# Editing a minibinder against a fungal tautomerase-like protein

The target is a tautomerase cis-CaaD-like domain-containing protein from the Aspergillaceae, and the sequence here may be just one domain of it. Its binding site combines helices and loops, with hydrophobic patches among positively charged side chains.

Target sequence: MPDWRIYHPSGTFTDPDQREKLSQAITSIYTRVGLPAFYVVVLFIEMPSATMYRAGFPCSTKGKKPFVRLTFSHIARHFPPGESPQRTRFMNNVHDTLKPFIADKGYDWEVNGEELEREFVHINGLRIPPTGSEDEKRWSRDNEPSPWGPYLTE

Starting binder, 89 residues: SELEEKIREIFDGIVEKLEEKGGEPFFKDYEEMYKFFEEELADLDEELEDFKELFFEYIDIYGYDIAPQLKTKEDIEDFLENVLENYMQ

Folding the sequences together gives this model.
């Protein structure tokens, strides 16, 4: 459900322990408020350094900091539109969570998020149960999807 | 637990207030819901500050989608129980 894509140049995030710790830190943003842990997907997408461009030039230019671009998609969860202290507080939490792994390593970075509709997501071919429902609570306890309600697809 | 019981007593009072207020849904929009809970939880004992922090973090993430769905007593009770269960785990 939260889908995180981390585009990083070759030579960064090479240690599996580092990747696991970052993935767990991102996951905790959501599990702290009761989201099933398996909803959180974190993809480390290694980019050949010469294929990442900013300002019309390769990020691999000699003397430049490595550049990491993170995007996240929230499905069926929306913040209030317009000016939103909720979005600000969330992005501050994202900043604090990510900083030790990225900025403190001397990398430049950008983070952006988007919100997607519930109707456009399936997990193992299943529709997502209603927020806070007994089925979602079961999914959280089991940390895996399972058939539920009138929206069975298998 | 003693802490859980205190929270449930606070929640019982909230449910009673919302039943007296009436409405279907109880809140016109997210802003009304946020202000209601901000006021109701303003003066909690120091031991409940961690709970209050989690409550509003939950509201920050879920509140916009949940607010129009809080139409009945059961809806409020289910919402509050969800927050409590997340806090106690």
């Amino acid at each position: 459900m939260p889908d995180w894509r981390i585009y990083h140049p070759s030579g960064t995030f090479t240690d599996p322990d580092q990747r696991e710790k970052l993935s767990q830190a991102i996951t905790s943003i959501y599990t702290r408020v009761g989201l099933p842990a398996f909803y959180v997907v974190v993809l480390f997408i290694e980019m050949p350094s010469a294929t990442m461009y900013r300002a019309g030039f390769p990020c691999s230019t000699k003397g430049k900091k490595p550049f990491v671009r993170l995007t996240f998609s929230h499905i069926a969860r929306h913040f209030p539109p317009g000016e939103s202290p909720q979005r600000t507080r969330f992005m501050n939490n994202v900043h604090d969570t990510l900083k030790p792994f990225i900025a403190d390593k001397g990398y430049d970075w950008e983070v952006n998020g988007e919100e997607l509709e519930r109707e456009f997501v399936h997990i193992n071919g299943l529709r997502i149960p209603p927020t806070g429902s007994e089925d979602e609570k079961r999914w959280s306890r089991d940390n895996e999807p399972s058939p539920w309600g009138p929206y069975l697809t298998e | 637990s003693e802490l859980e019981e205190k929270i449930r007593e606070i929640f019982d009072g909230i449910v009673e207030k919302l039943e007296e207020k009436g409405g279907e849904p109880f809140f016109k929009d997210y802003e009304e819901m946020y202000k209601f809970f901000e006021e109701e939880l303003a003066d909690l004992d120091e031991e409940l500050e961690d709970f209050k922090e989690l409550f509003f973090e939950y509201i920050d993430i879920y509140g916009y989608d949940i607010a129009p769905q809080l139409k009945t007593k059961e809806d409020i009770e289910d919402f509050l129980e969800n927050v409590l269960e997340n806090y106690m785990q």

All structures and binding effects here are computed, not measured.

The binder's third helix makes most of the contacts, reaching the target's Arg32, Val33, Gln86, Arg89, Thr131 and the loop from Arg77 to Pro81. Its second and fourth helices supply the rest. Each variant edits the best binder so far, called the parent, and is compared with it.

## Aspartate 60 to proline

Asp60, in the third helix, rests against the target's Gln86 and forms a salt bridge with Arg89. With proline there, predicted affinity falls. The variant has no reliable placement on the target, probably because proline both removes the charge and disrupts the helix backbone.

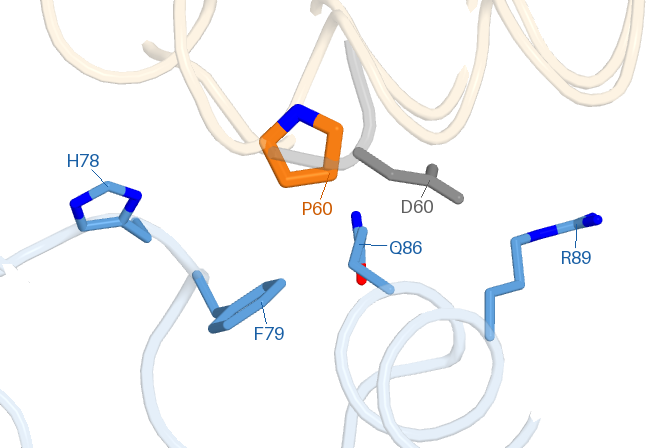
Aspartate 60 to proline, with the old side chain gray, the new one orange, and target residues including Gln86 and Arg89 blue. Throughout, dashed lines are the polar contacts of just the one model drawn; the discussion ignores those that don't recur across predictions.

## Glutamate 31 to aspartate, glutamine 69 to arginine, aspartate 78 to asparagine

These residues lie in the second, third and fourth helices, and none consistently touches the target. Computed binding is about unchanged, so the parent stays. Asp31 and Asn78 remain out of contact, while Arg69 sits near a like charge, the target's Arg118.

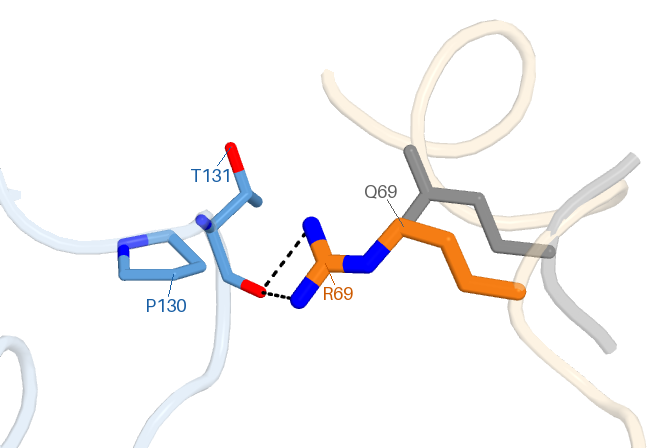
Glutamine 69 to arginine, beside the target's Pro130 and Thr131.

## Glutamate 57 to glutamine, tyrosine 58 to leucine, aspartate 65 to asparagine

In the third helix, Glu57 pairs with the target's Arg32 and joins Tyr58 against the target's Val33, while Asp65 hydrogen-bonds to the target's His78. The variant scores below the parent, and its position is uncertain. Removing two negative charges opposite an arginine-rich site is a plausible cause, though the lost ring may matter too.

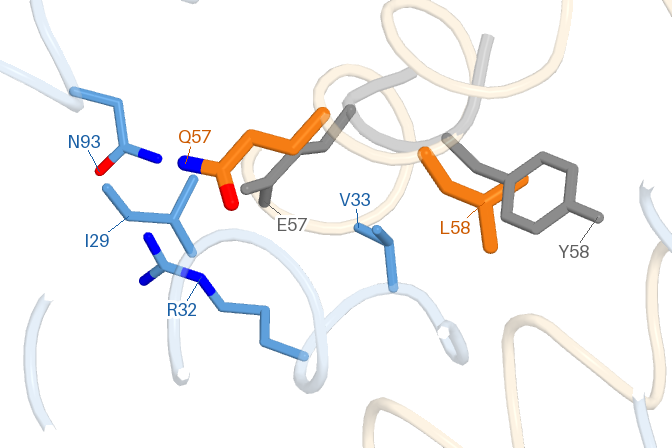
Glutamate 57 to glutamine and tyrosine 58 to leucine, near the target's Arg32 and Val33.

## Tyrosine 30 to leucine, leucine 54 to tryptophan, aspartate 60 to tryptophan

The binder's Tyr30, in the second helix, touches the target's Pro80 and hydrogen-bonds to Gln86. Leu54 leans on the target's Arg32, and Asp60 pairs with its Arg89. Computed binding goes down, and no dependable bound arrangement emerges. Two bulky tryptophans may crowd an interface that has also lost polar links.

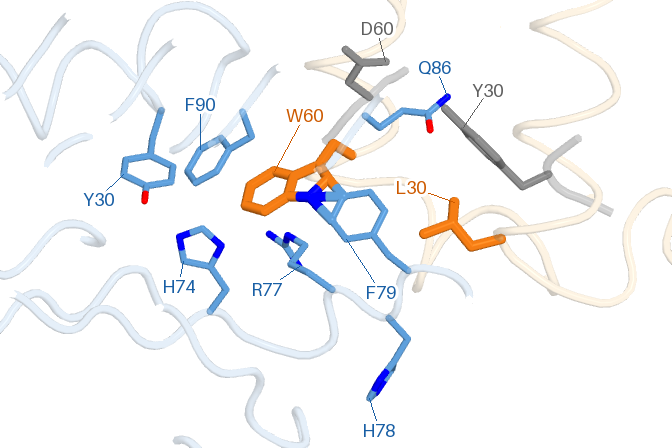
Aspartate 60 to tryptophan and tyrosine 30 to leucine, with the target's Phe79, Gln86 and Phe90.

## Glutamate 49 to alanine, glutamine 69 to arginine, asparagine 86 to alanine

Only Asn86, in the fourth helix, has a steady partner, the target's Val33. Predicted affinity rises, and all three edits carry forward.

Ala86 still meets Val33, Arg69 grazes the target's Pro130 and Thr131, and Ala49 stays clear. The binder's terminal Gln89 gains a hydrogen bond to the target backbone at Thr31. Small, helix-favoring alanine may suit the nonpolar valine, but its effect is not isolated.

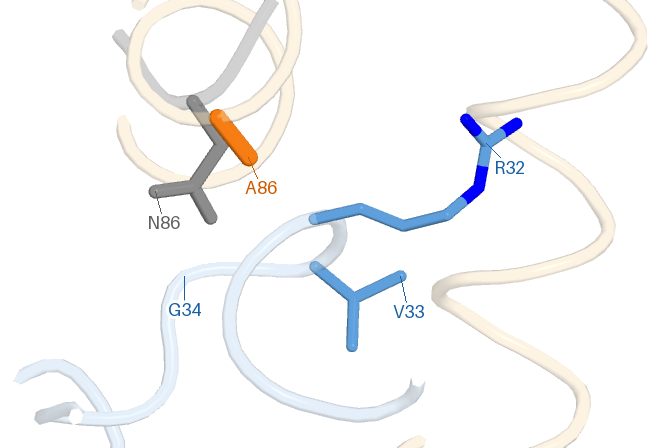
Asparagine 86 to alanine, beside the target's Arg32, Val33 and Gly34.

## Aspartate 45 to serine, arginine 69 to glutamine

Asp45 occupies a loop without lasting target contact, and Arg69 only brushes the target's Pro130 and Thr131. The variant scores about level with the parent, which is retained. Neither new residue engages the target, and the result suggests that Arg69 contributes little to the preceding gain.

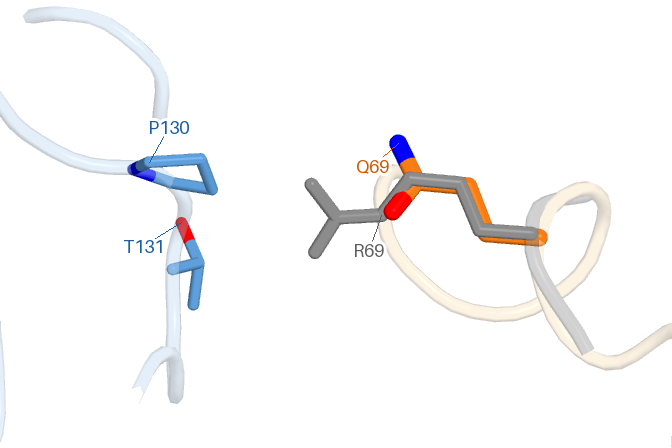
Arginine 69 to glutamine, near the target's Pro130 and Thr131.

## Alanine 86 to tyrosine, glutamine 89 to asparagine

Ala86 sits against the target's Val33, and Gln89 reaches its backbone at Thr31. Predicted affinity is lower, with no trustworthy fit to inspect. Tyrosine may be too large for the spot, or asparagine too short for the backbone bond.

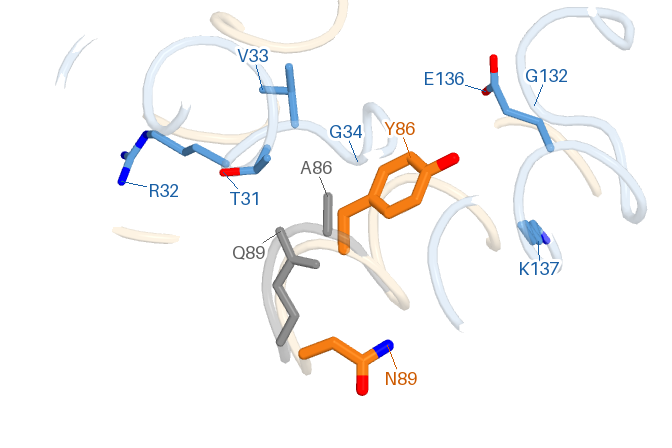
Alanine 86 to tyrosine and glutamine 89 to asparagine, with the target's Thr31, Val33 and Lys137.

## Tyrosine 30 to glutamine, tyrosine 62 to lysine, aspartate 65 to tyrosine

Tyr62, in the third helix, lies among the target's Val33, Arg77 and Thr131 and hydrogen-bonds to the Val33 backbone. Tyr30 and Asp65 bond to the target's Gln86 and His78, respectively. Computed binding goes down.

Lys62 keeps the backbone bond and pairs with the target's Glu136, while Tyr65 bonds to its Arg77. However, the Gln86 and His78 bonds vanish, and the binder's Tyr64 leaves the target's Phe79 and Pro80. The new contacts apparently do not repay those losses.

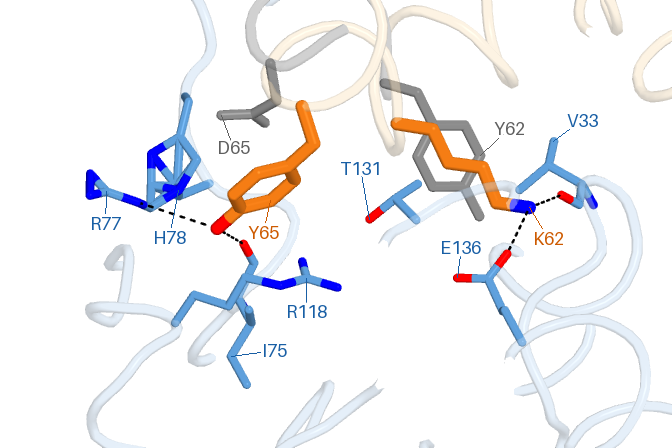
Tyrosine 62 to lysine and aspartate 65 to tyrosine, among the target's Val33, Arg77, His78 and Glu136.

## Aspartate 65 to glutamate, proline 68 to tyrosine

Asp65 bonds to both the backbone and side chain of the target's His78, whereas nearby Pro68 has no steady partner. This pair scores below the parent. Glu65 turns to the target's Arg118 and Thr131, and Tyr68 finds nothing to hold. The longer acid may fit the His78 loop poorly despite gaining a salt bridge, though replacing proline could also contribute.

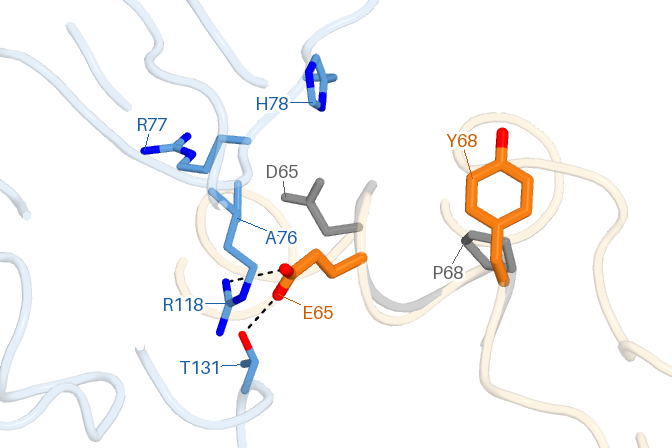
Aspartate 65 to glutamate and proline 68 to tyrosine, near the target's His78, Arg118 and Thr131.

## Glutamate 24 to aspartate, aspartate 78 to asparagine

Neither Glu24, in a loop, nor Asp78, in the fourth helix, makes regular contact with the target. Predicted affinity is higher, and the variant becomes the parent. The replacements show no steady contact either, so the interface does not explain the gain.

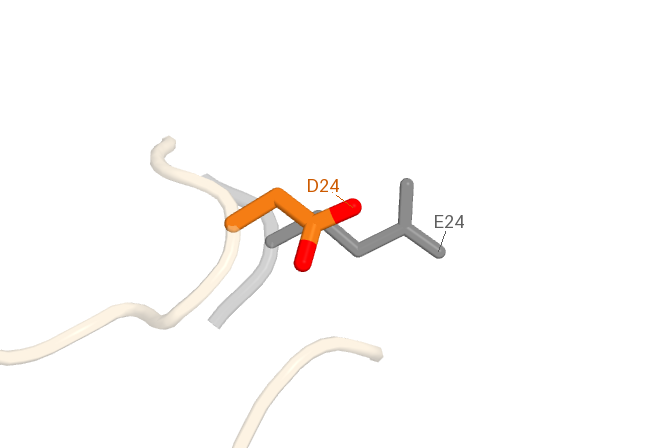
Glutamate 24 to aspartate, with no target residue close enough to draw.

## Aspartate 60 to asparagine, tyrosine 64 to phenylalanine, asparagine 82 to histidine

Asp60 pairs with the target's Arg89, Tyr64 lies along its loop from His78 to Pro81, and Asn82 hydrogen-bonds to its Lys137. Predicted affinity falls sharply, and the binder cannot be placed with confidence. These modest-looking edits remove a charge, a hydroxyl and the amide at 82, and any of those losses could be responsible.

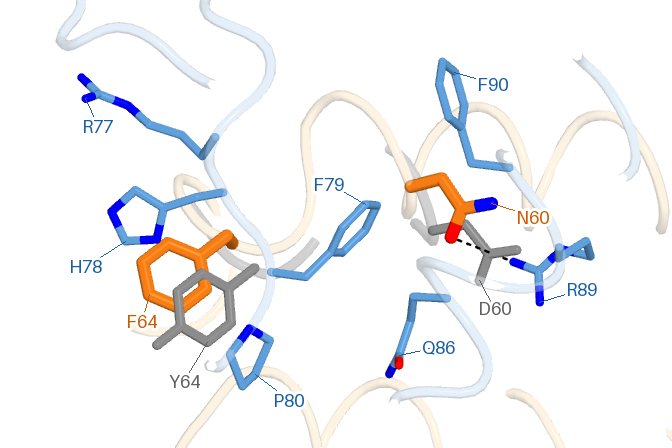
Tyrosine 64 to phenylalanine and aspartate 60 to asparagine, with the target's His78, Phe79, Pro80 and Arg89.

## Tyrosine 62 to asparagine

Tyr62 bonds to the target backbone at Val33 and presses against Val33, Arg77 and Thr131. Computed binding goes up by a large margin, and this single edit carries forward.

Asn62 preserves the backbone bond and adds a hydrogen bond to Arg77. The binder's Asp65 now touches the target's Arg77 and Thr131, giving up its bond to the His78 side chain but holding the backbone. The binder's Ile66 also meets Thr131. A compact amide seems to link two parts of the site while letting its neighbors settle closer.

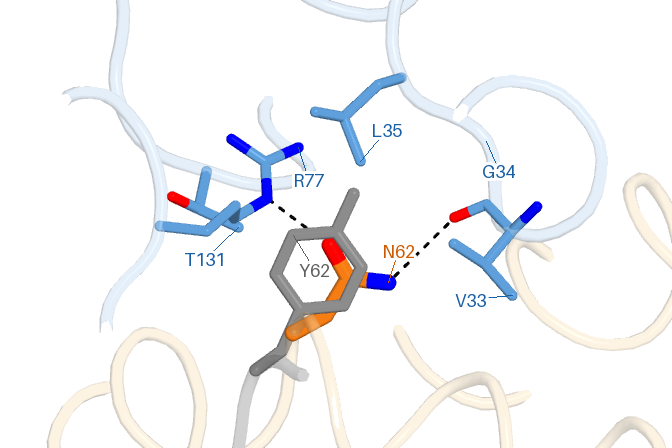
Tyrosine 62 to asparagine, among the target's Val33, Arg77 and Thr131.

## Tyrosine 30 to leucine, aspartate 65 to glutamine, asparagine 82 to glutamine

All three original residues hydrogen-bond to the target: Tyr30 to Gln86, Asp65 to the His78 backbone, and Asn82 to Lys137 and the Gly132 backbone. The variant scores far below the parent.

Of those bonds, only the one to Gly132 survives. Leu30 merely skims the target's Arg77 and His78, and Gln65 shifts to its Arg118. The binder's Tyr34 and Glu57 lose contacts too, suggesting a disturbance across the interface.

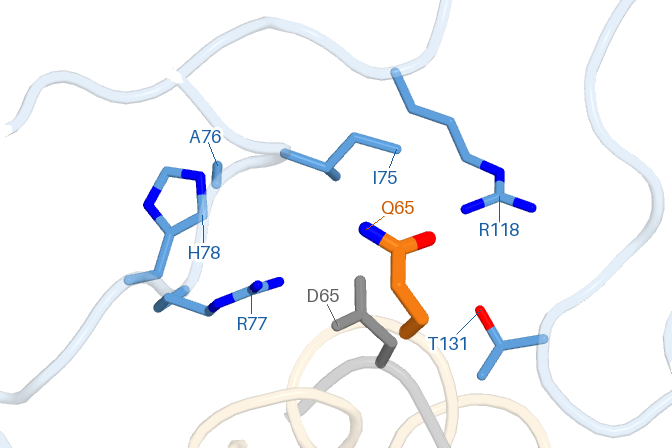
Aspartate 65 to glutamine, near the target's His78, Arg118 and Thr131.

## Aspartate 65 to leucine, alanine 86 to aspartate, glutamine 89 to aspartate

Asp65 and Gln89 hold the target backbone at His78 and Thr31, while Ala86 touches its Val33. Predicted affinity is much lower, and the bound geometry is unresolved. Leucine's side chain cannot hydrogen-bond, and Asp86 would put a charge beside valine, so both are plausible liabilities.

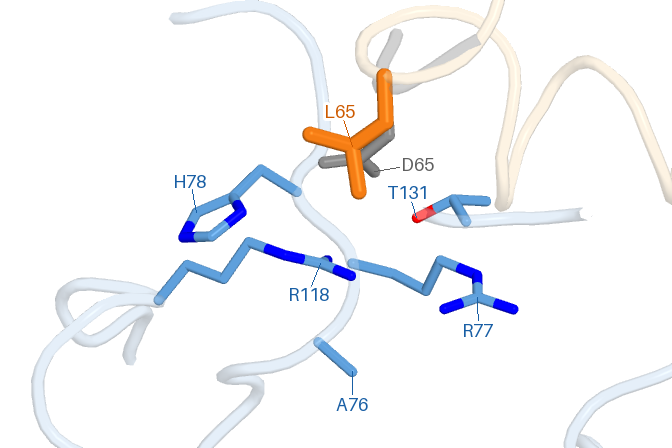
Aspartate 65 to leucine, overlaid on the parent's pose beside the target's Arg77, His78 and Thr131.

## Aspartate 60 to glutamate, asparagine 62 to tyrosine

Asp60 contacts the target's Gln86 and Arg89, and Asn62 links its Val33 and Arg77. Computed binding goes down steeply. Glu60 keeps both partners, but Tyr62 makes neither of asparagine's hydrogen bonds, and Asp65 loses the target's His78 backbone. Given the earlier single edit at 62, the returning ring is the likelier cause.

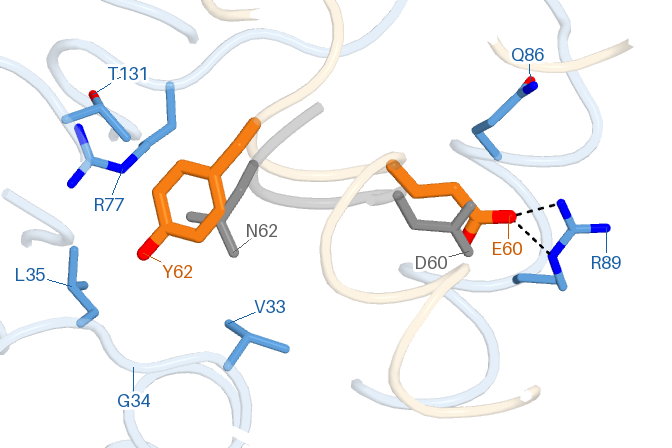
Asparagine 62 to tyrosine and aspartate 60 to glutamate, with the target's Val33, Arg77, Gln86 and Arg89.

## What this target wants from a binder

The best design is the parent produced by tyrosine 62 to asparagine, which also carries Asp24, Ala49, Arg69, Asn78 and Ala86. Its predicted affinity is far higher than the starting binder's, and its interface is modelled with confidence. In this final model, Asn78 also bonds to the target backbone at Gly132.

Final sequence: SELEEKIREIFDGIVEKLEEKGGDPFFKDYEEMYKFFEEELADLDEELADFKELFFEYIDINGYDIAPRLKTKEDIENFLENVLEAYMQ

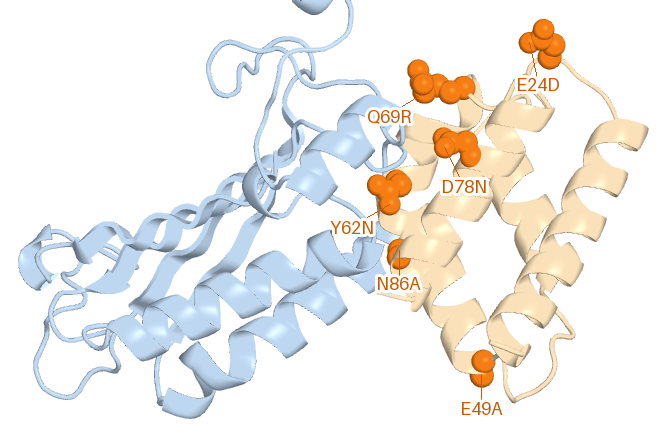
The final complex, with the target pale blue, the binder pale orange, and side chains that differ from the start as orange spheres.

The predictions most clearly favor a compact amide at binder position 62, bonding to the target's Val33 backbone and Arg77. Other preferences rest mostly on grouped edits. They point to acids at 57 and 60 facing the target's Arg32 and Arg89, and a short aspartate at 65 for its His78 backbone. They also favor keeping tyrosines at 30 and 64 around the target's Pro80, asparagine at 82 by its Lys137, a small nonpolar residue at 86 against its Val33, and glutamine at 89 reaching its Thr31.

The same predictions argue against proline at 60, a bulky ring at 62, bulk or charge at 86, and neutralizing the interface acids. An extra salt bridge appears to be a poor trade when it costs contact with the target's loop from His78 to Pro81.